Fitting a nanobody to a helical surface of mixed chemistry

A surface that mixes oily and charged side chains poses two problems at once. A binder has to cover the nonpolar groups closely enough to displace water, while leaving each polar group with either a hydrogen-bond partner or access to solvent. The target here, a nucleotidyltransferase substrate binding protein-like protein, presented such a site, built mostly from helices.

Target sequence: MRDGIDRLLDIQEAIKEIERYAVRGRDAFLQDELVQVWMVHHLRIIGEAAARLPPDLRSASPGVPWKQVIGLRNVLVHAYFRVDPEEVWAVVNRDIPALREEVAMLLSLLGGTDGAGQPTIPS

Starting nanobody sequence: EVQLVESGGGLVQPGGSLTLSCAASGFTFSLYPMAWYRQAPGKKRELVAYIMPAGYTDYMKSVKGRFTISRDNAKNSVYLQMNSLRAEDTAVYYCAASSFYAGTTYWGQGTLVTVSS

The predicted pose of the binder on its target:
Amino acid sequence: MRDGIDRLLDIQEAIKEIERYAVRGRDAFLQDELVQVWMVHHLRIIGEAAARLPPDLRSASPGVPWKQVIGLRNVLVHAYFRVDPEEVWAVVNRDIPALREEVAMLLSLLGGTDGAGQPTIPS
Amino acid sequence: EVQLVESGGGLVQPGGSLTLSCAASGFTFSLYPMAWYRQAPGKKRELVAYIMPAGYTDYMKSVKGRFTISRDNAKNSVYLQMNSLRAEDTAVYYCAASSFYAGTTYWGQGTLVTVSS
């Protein structure tokens, strides 16, 4: 339970770090390899945290494509920097906001009795 | 204003070592990913190594195991330890930082590394 909350908070923090640079927009992302590296790094953190979620917690959230989320840990910036930037941007722009909402919902459900369904996200 | 100042380049024999340094100012250094790039004559600038604020690092294939990037947040500095140097490592090396505030990448002036017999 608590370990699952910690992994969800790790995912949430990595999403926040991705979104810091996503506000610069698609063109800025495509032109800046270091931003691309930043995004891939945090996508890998999300995948690792998801792989460490207790199985019962993953099963409780069947709407999340956990297999694909866990697969993010294998996204490489390569040759190490030749991951297709368009595919990375699609994940960042479309899929990450969706995951943010699901993680917030899970944190709310897990924290509902903890003195106040506090799924208010620490800044 | 952001400034990145590289130093430590020079002439070195194959198999030798050099340490590059980059002194940063004008931004909150500890919050930024930092990188070393290089550009050999007639070639595109390429990313050599990077280091995240929390210390995660990675390297281009040809330098992995020979080069080590590190940072010292107290000194606002990033380093590139280059060992087992080869002629193909000859290039101007640039320190870089990407800012989510300014929407741009900042570059230093470059420092020349020449590996020659």

Residues are numbered sequentially along each chain, not by an antibody scheme. All structures and binding outcomes below were predicted by computer, and none was measured.

The target offered a nonpolar patch at L34, V37 and W38, ring surfaces at Y21, H41 and F81, and charges at R20, R24, D32, E33 and R44. The starting nanobody covered the patch mainly with its first two binding loops, CDR1 and CDR2, while CDR3 met target R20, Y21, R24 and D32. In each trial, a script changed the best design so far, called the parent, and the variant was ranked against it.

Trial 1. Y56R, in CDR2, was expected to reduce affinity. The parent's tyrosine lay against target H41, whereas the arginine variant could not be placed reliably. A flexible cation may be a poor substitute for a ring there, particularly with target R44 nearby.

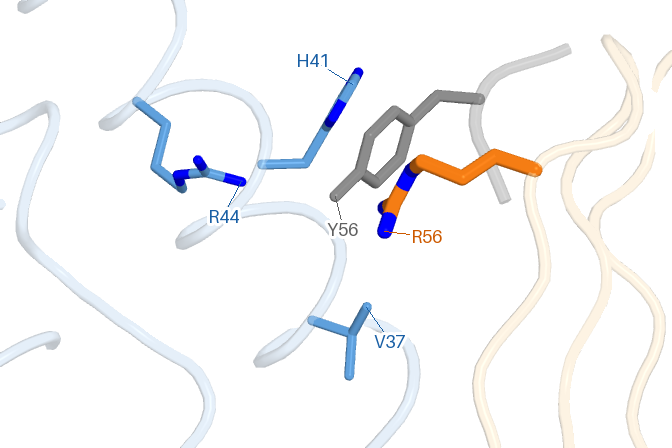
Y56R beside target V37, H41 and R44, with the old side chain in gray, the new one in orange and target residues in blue. Here and below, any dashes link polar atoms that lie close in one sampled model; the text counts only contacts that most of the models share.

Trial 2. The CDR3 change F100P was predicted to stabilize the complex greatly. Phenylalanine had rested against target R20 and Y21, and proline kept the same partners, so these contacts alone did not explain the gain. Proline restricts the backbone and may have held the loop in a shape suited to binding. This variant became the parent.

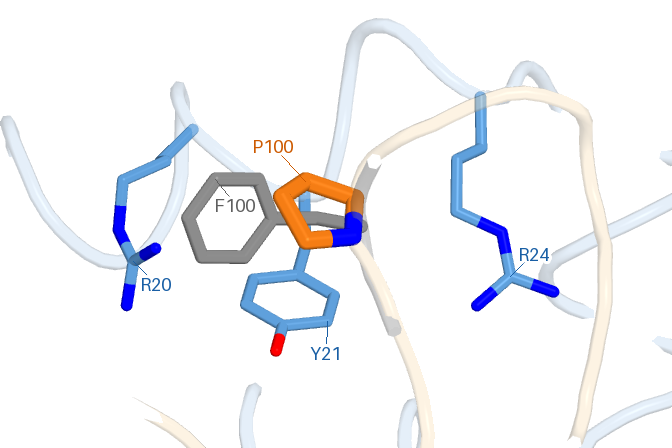
F100P with target R20, Y21 and R24.

Trial 3. S98T, also in CDR3, was expected to hurt badly. Serine had hydrogen-bonded to target D32, touched L34 and shared a backbone hydrogen bond with Y21. Threonine kept the latter two contacts but bonded to target R24 instead of D32. Its extra methyl group may have turned the hydroxyl away from a valuable acidic partner.

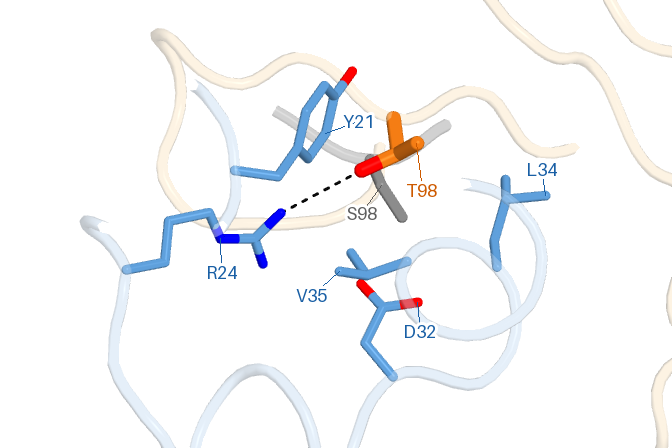
S98T among target Y21, R24, D32, L34 and V35.

Trial 4. With P53F in CDR2, expected affinity fell sharply. Proline had sat against target W38, and the variant had no dependable binding arrangement. Aromatic rings often pair well, but this position probably needed proline's compactness or its hold on the backbone.

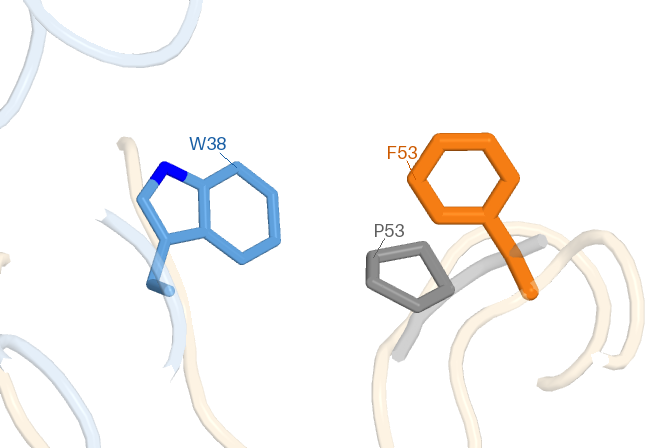
P53F next to target W38.

Trial 5. Y59N in CDR2, with S98W and G103D in CDR3, was predicted to destabilize the complex severely. In the parent, Y59 grazed target F81, S98 bonded to target Y21 and D32, and G103 made a backbone hydrogen bond to target R24. The variant's placement was uncertain. Crowding by tryptophan was plausible, given the threonine result, but the three effects could not be separated.

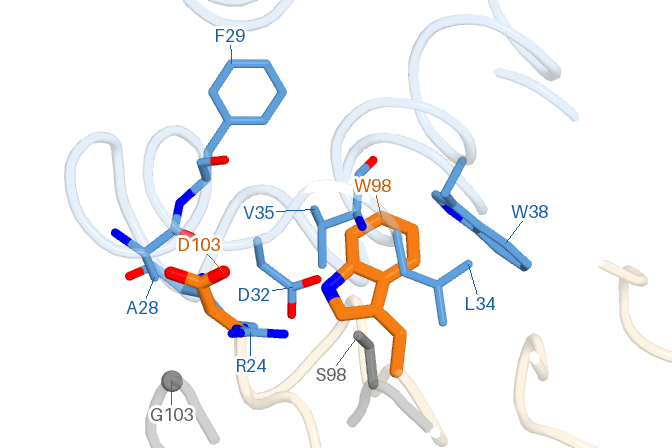
S98W and G103D, overlaid on the parent's pose, near target R24, D32, L34 and W38.

Trial 6. S99N, in CDR3, was expected to reduce affinity markedly. Serine had bonded to target R24 through the backbone, and no trustworthy arrangement emerged with asparagine. Such a bond could in principle survive a side-chain swap, so the cause was unclear, though the loop may have changed shape.

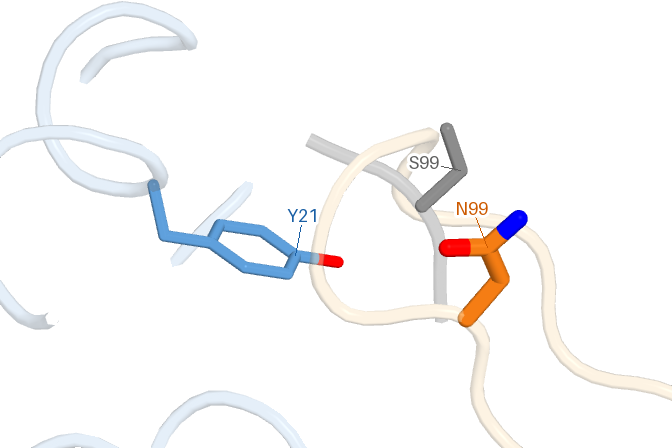
S99N alongside target Y21.

Trial 7. Combining L31S, Y56W and S98Y, one in each loop, was expected to hurt a great deal. The parent's L31 had a backbone hydrogen bond to target R20, its Y56 met target H41 and bonded to R44, and its S98 bonded to target Y21 and D32. The variant could not be positioned with confidence. Another bulky residue at binder position 98 was a reasonable suspect, though not an isolated one.

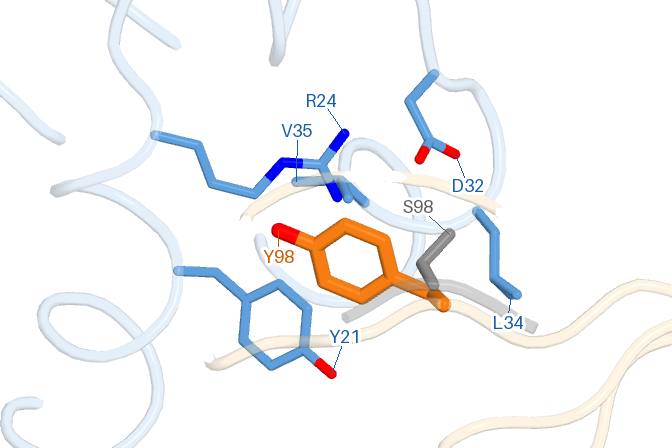
S98Y, superimposed on the parent's pose, with target Y21, R24, D32 and L34.

Trial 8. Y101W, in CDR3, was predicted to be strongly destabilizing. The tyrosine had no consistent target partner, and the tryptophan variant lacked a reliable pose, so contacts offered no explanation. The larger ring might have disturbed the loop beside binder P100.

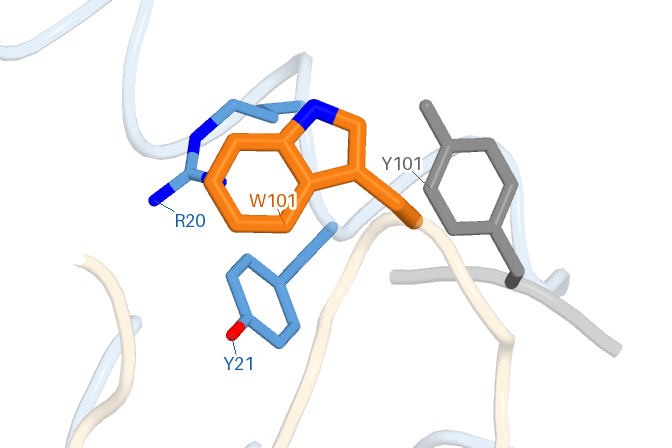
Y101W, placed on the parent's pose, near target R20 and Y21.

Trial 9. Together, L31I in CDR1 and Y101P in CDR3 were expected to reduce affinity. Isoleucine only brushed target R20, where leucine had made a backbone hydrogen bond. Proline added a faint contact with target R24. Both replacements limit backbone freedom, and either could have altered its loop unfavorably.

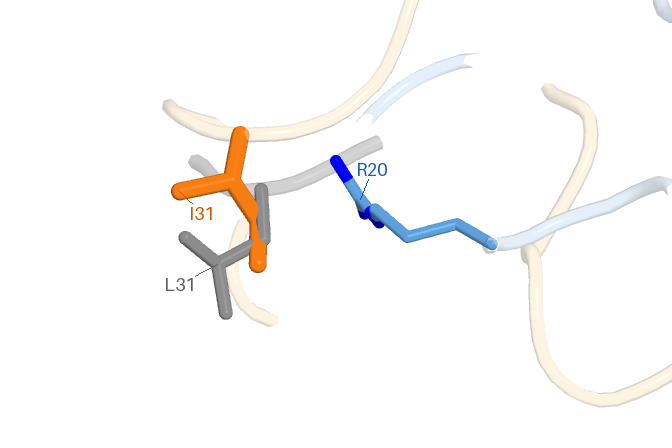
L31I beside target R20.

Trial 10. M52L in CDR2 and T105H in CDR3 were jointly predicted to destabilize the complex. Methionine had spanned target V37, W38 and H41, but leucine reached only H41. Histidine kept threonine's hydrogen bond to target D32 and also leaned against it, while binder S98 gained a bond to target R24. Lost nonpolar coverage may have outweighed those additions.

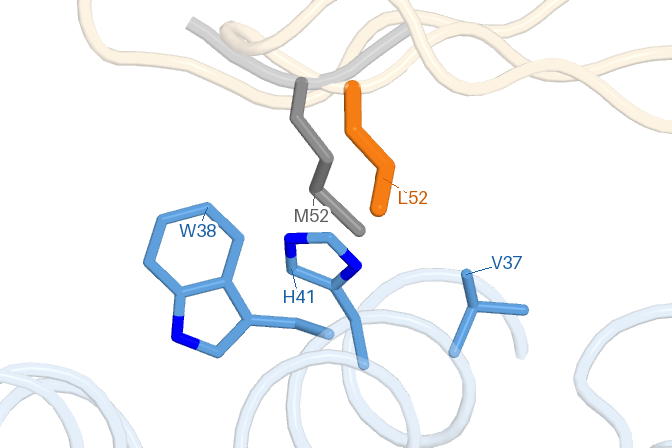
M52L with target V37, W38 and H41.

Trial 11. The CDR2 pair Y50L and P53L was expected to hurt substantially. Tyrosine had contacted target V37 and F81, and proline target W38, but the variant's contacts could not be assigned reliably. The result fitted a preference for proline at binder position 53, without revealing what Y50L did alone.

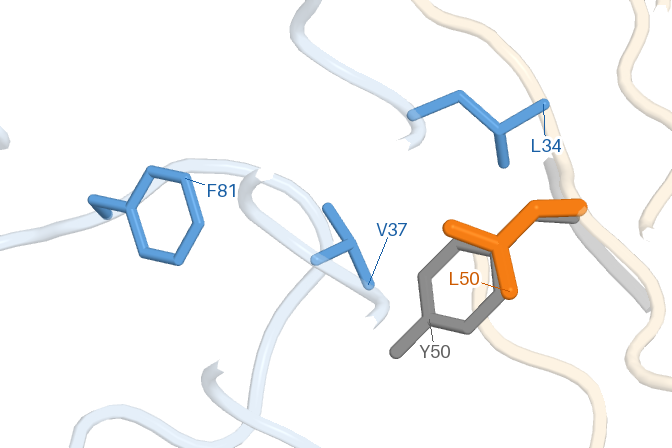
Y50L near target L34, V37 and F81.

Trial 12. P33S and M34F, neighbors in CDR1, brought a large drop in expected affinity. Proline had covered target L34 and W38, whereas serine merely skimmed W38. Phenylalanine lost the methionine's slight contact with target L34. The nanobody also shifted, and its S98 lost the bonds to target Y21 and D32. A poorer fit over the nonpolar patch apparently disrupted polar contacts in another loop.

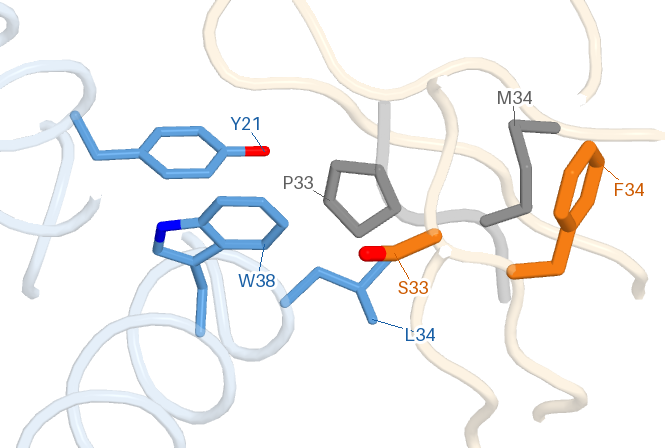
P33S and M34F with target Y21, L34 and W38.

Trial 13. L31S in CDR1, paired with A96S in CDR3, was expected to enhance affinity. Binder position 31 gave up its backbone bond to target R20, position 96 still only grazed target L34, and binder S98 lost its packing against that leucine. These contacts did not account for the gain, although replacing a possibly exposed leucine with a polar residue may have helped. Both changes joined F100P in the parent.

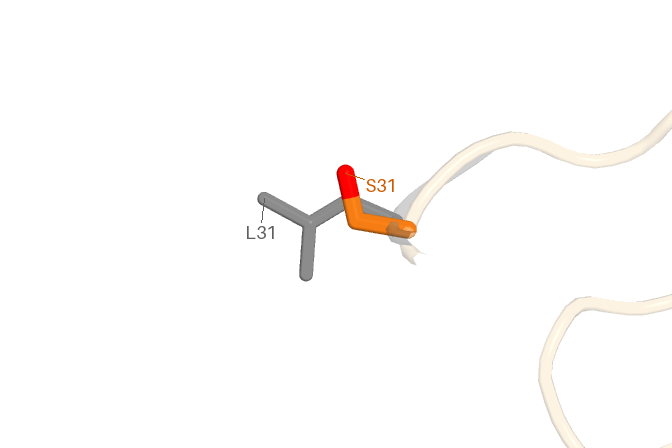
L31S, with no target residue close enough to be drawn.

Trial 14. M52Q, in CDR2, was predicted to destabilize the complex considerably. Glutamine retained contact with target W38 and H41 but lost V37. It is about as long as methionine, so its polar amide was probably a poor match for this oily surface. Leucine at this position had also lost target V37, suggesting that both reach and nonpolar character mattered.

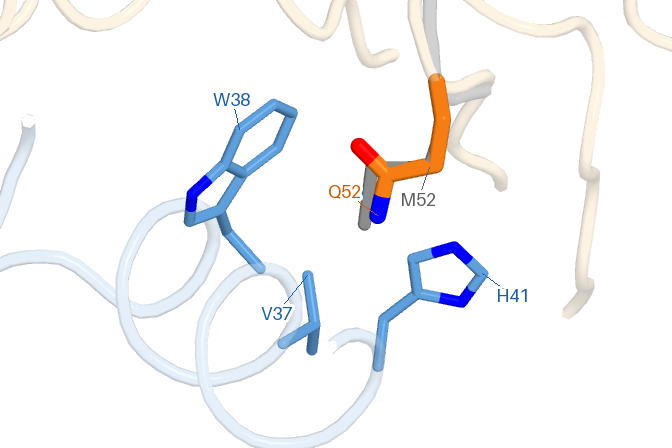
M52Q beside target V37, W38 and H41.

Trial 15. Y50A, in CDR2, was expected to help. In this parent the tyrosine's only steady partner was target V37, which alanine still reached. The binder's framework residue L47 also gained a backbone hydrogen bond to target E33. Removing the ring may have let the framework settle closer, and the change was carried forward.

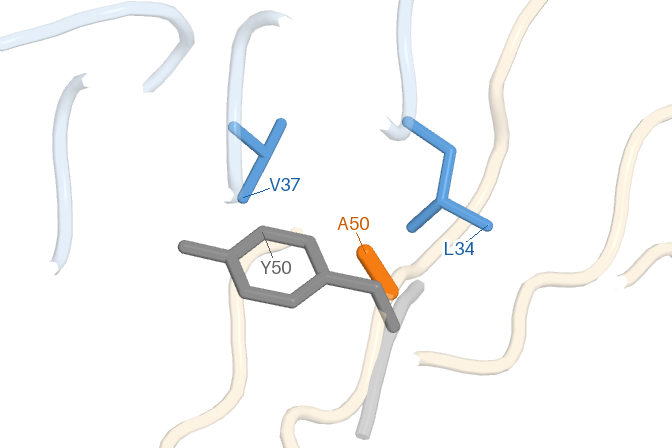
Y50A with target L34 and V37.

Trial 16. A54D in CDR2, with A97T and S99R in CDR3, was predicted to stabilize the complex. Aspartate touched and hydrogen-bonded to target H41, where alanine had lacked a steady partner. Position 97 remained in light contact with target L34, and arginine traded serine's backbone bond to target R24 for glancing contacts with Y21 and R24. Binder Y101 now lay against target R20, with a hydrogen bond between their backbones. A carboxylate suits a histidine donor, but adjustments in CDR3 could also have contributed. All three changes entered the parent.

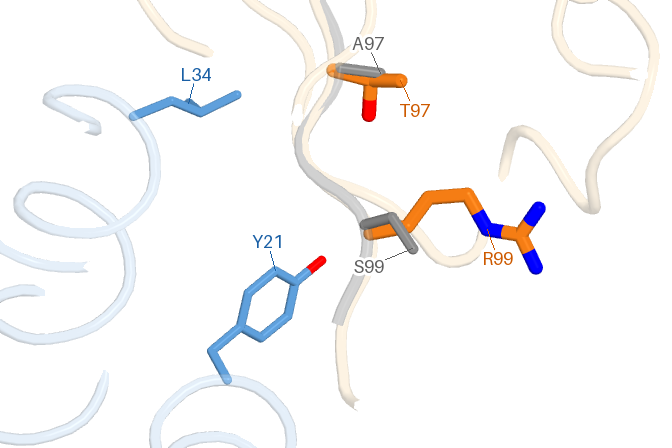
S99R and A97T near target Y21 and L34.

Trial 17. D54A and D58K in CDR2, with Y101T in CDR3, were expected to lower affinity. Alanine lost the aspartate's contacts with target H41, and threonine lost the tyrosine's with target R20. Lysine made fuller contact with target V37, and binder R99 gained a backbone bond to target R24. These additions apparently failed to offset the losses, though no single change could be blamed.

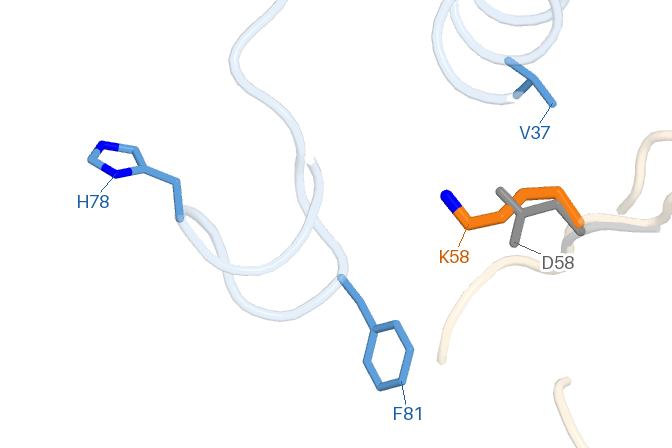
D58K among target V37, H78 and F81.

Trial 18. G103T, in CDR3, left predicted stability essentially unchanged. Threonine pressed against target R24, which glycine had only brushed, and binder R99, A102 and T104 gained backbone bonds to that arginine. Meanwhile, the binder's framework Y37 lost its packing against target E33. The new bonds may have done little more than replace bonds to water. The parent was retained.

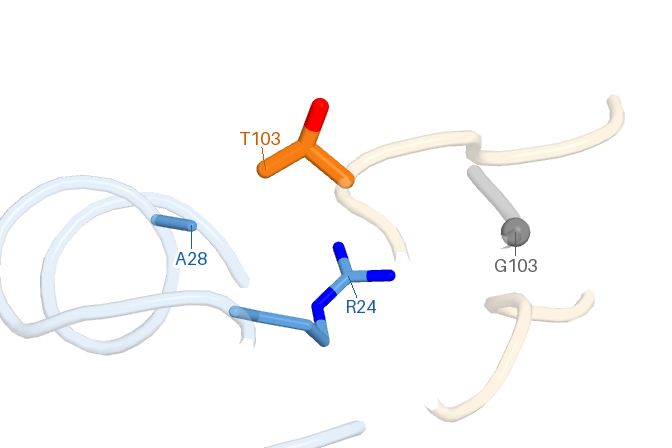
G103T with target R24 and A28, with the parent overlaid on the variant's pose.

Trial 19. D58T, in CDR2, was expected neither to help nor to hurt. Threonine met target V37 more fully than aspartate had, and binder R99 gained a backbone bond to target R24. These contacts seemed to add little, and the change was not kept.

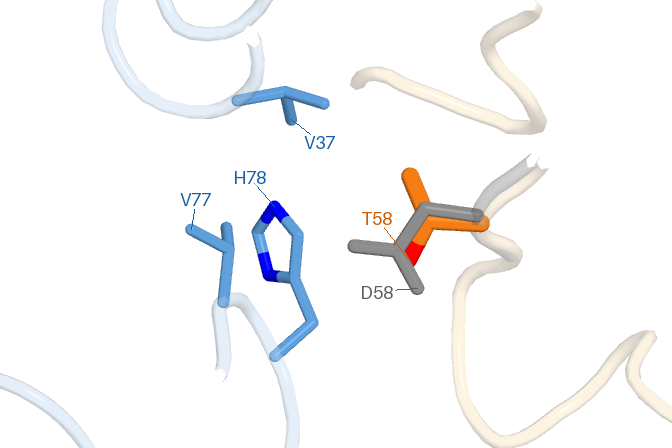
D58T beside target V37, V77 and H78.

The best design overall came from trial 16 and carried L31S, Y50A, A54D, A96S, A97T, S99R and F100P. Its interface was modelled with confidence, and it was predicted to form a much more stable complex than the starting nanobody.

Final sequence: EVQLVESGGGLVQPGGSLTLSCAASGFTFSSYPMAWYRQAPGKKRELVAAIMPDGYTDYMKSVKGRFTISRDNAKNSVYLQMNSLRAEDTAVYYCSTSRPYAGTTYWGQGTLVTVSS

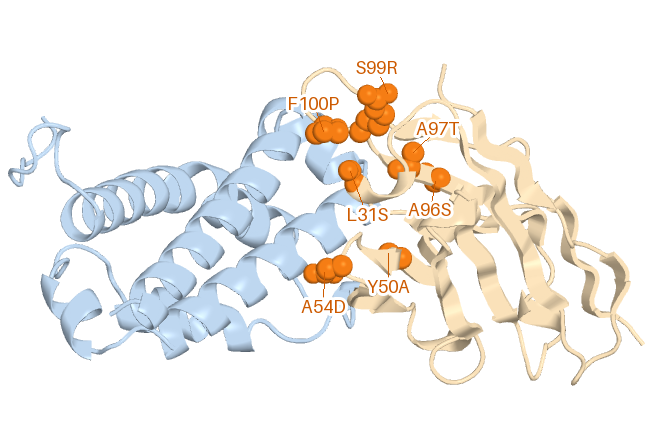
The whole final complex, with the target in pale blue, the binder in pale orange and side chains that differ from the start as orange spheres.

Against this target, the predictions favored close, nonpolar coverage of L34 and W38. The binder supplied it through compact P33, A35 and P53 and the long, flexible M52. Around target H41, the preferred design had an aromatic ring at binder position 56 and a hydrogen-bond acceptor at 54, although that aspartate was only tested alongside other changes. Alanine was favored over tyrosine at binder position 50, with framework Y37 and L47 meeting target E33.

In CDR3, the predictions favored a small serine at 98 bonding to target D32 and a rigid proline at 100 against target R20 and Y21. Binder Y101 added contact with target R20, and binder T105 offered a hydroxyl to target R24 and D32. The computed outcomes argued against extra bulk at binder positions 53 and 98, a polar amide at 52, arginine at 56, asparagine at 99 and tryptophan at 101. They also gave little reason to pursue more hydrogen bonds to target R24, which appeared in several variants that fared no better than their parents.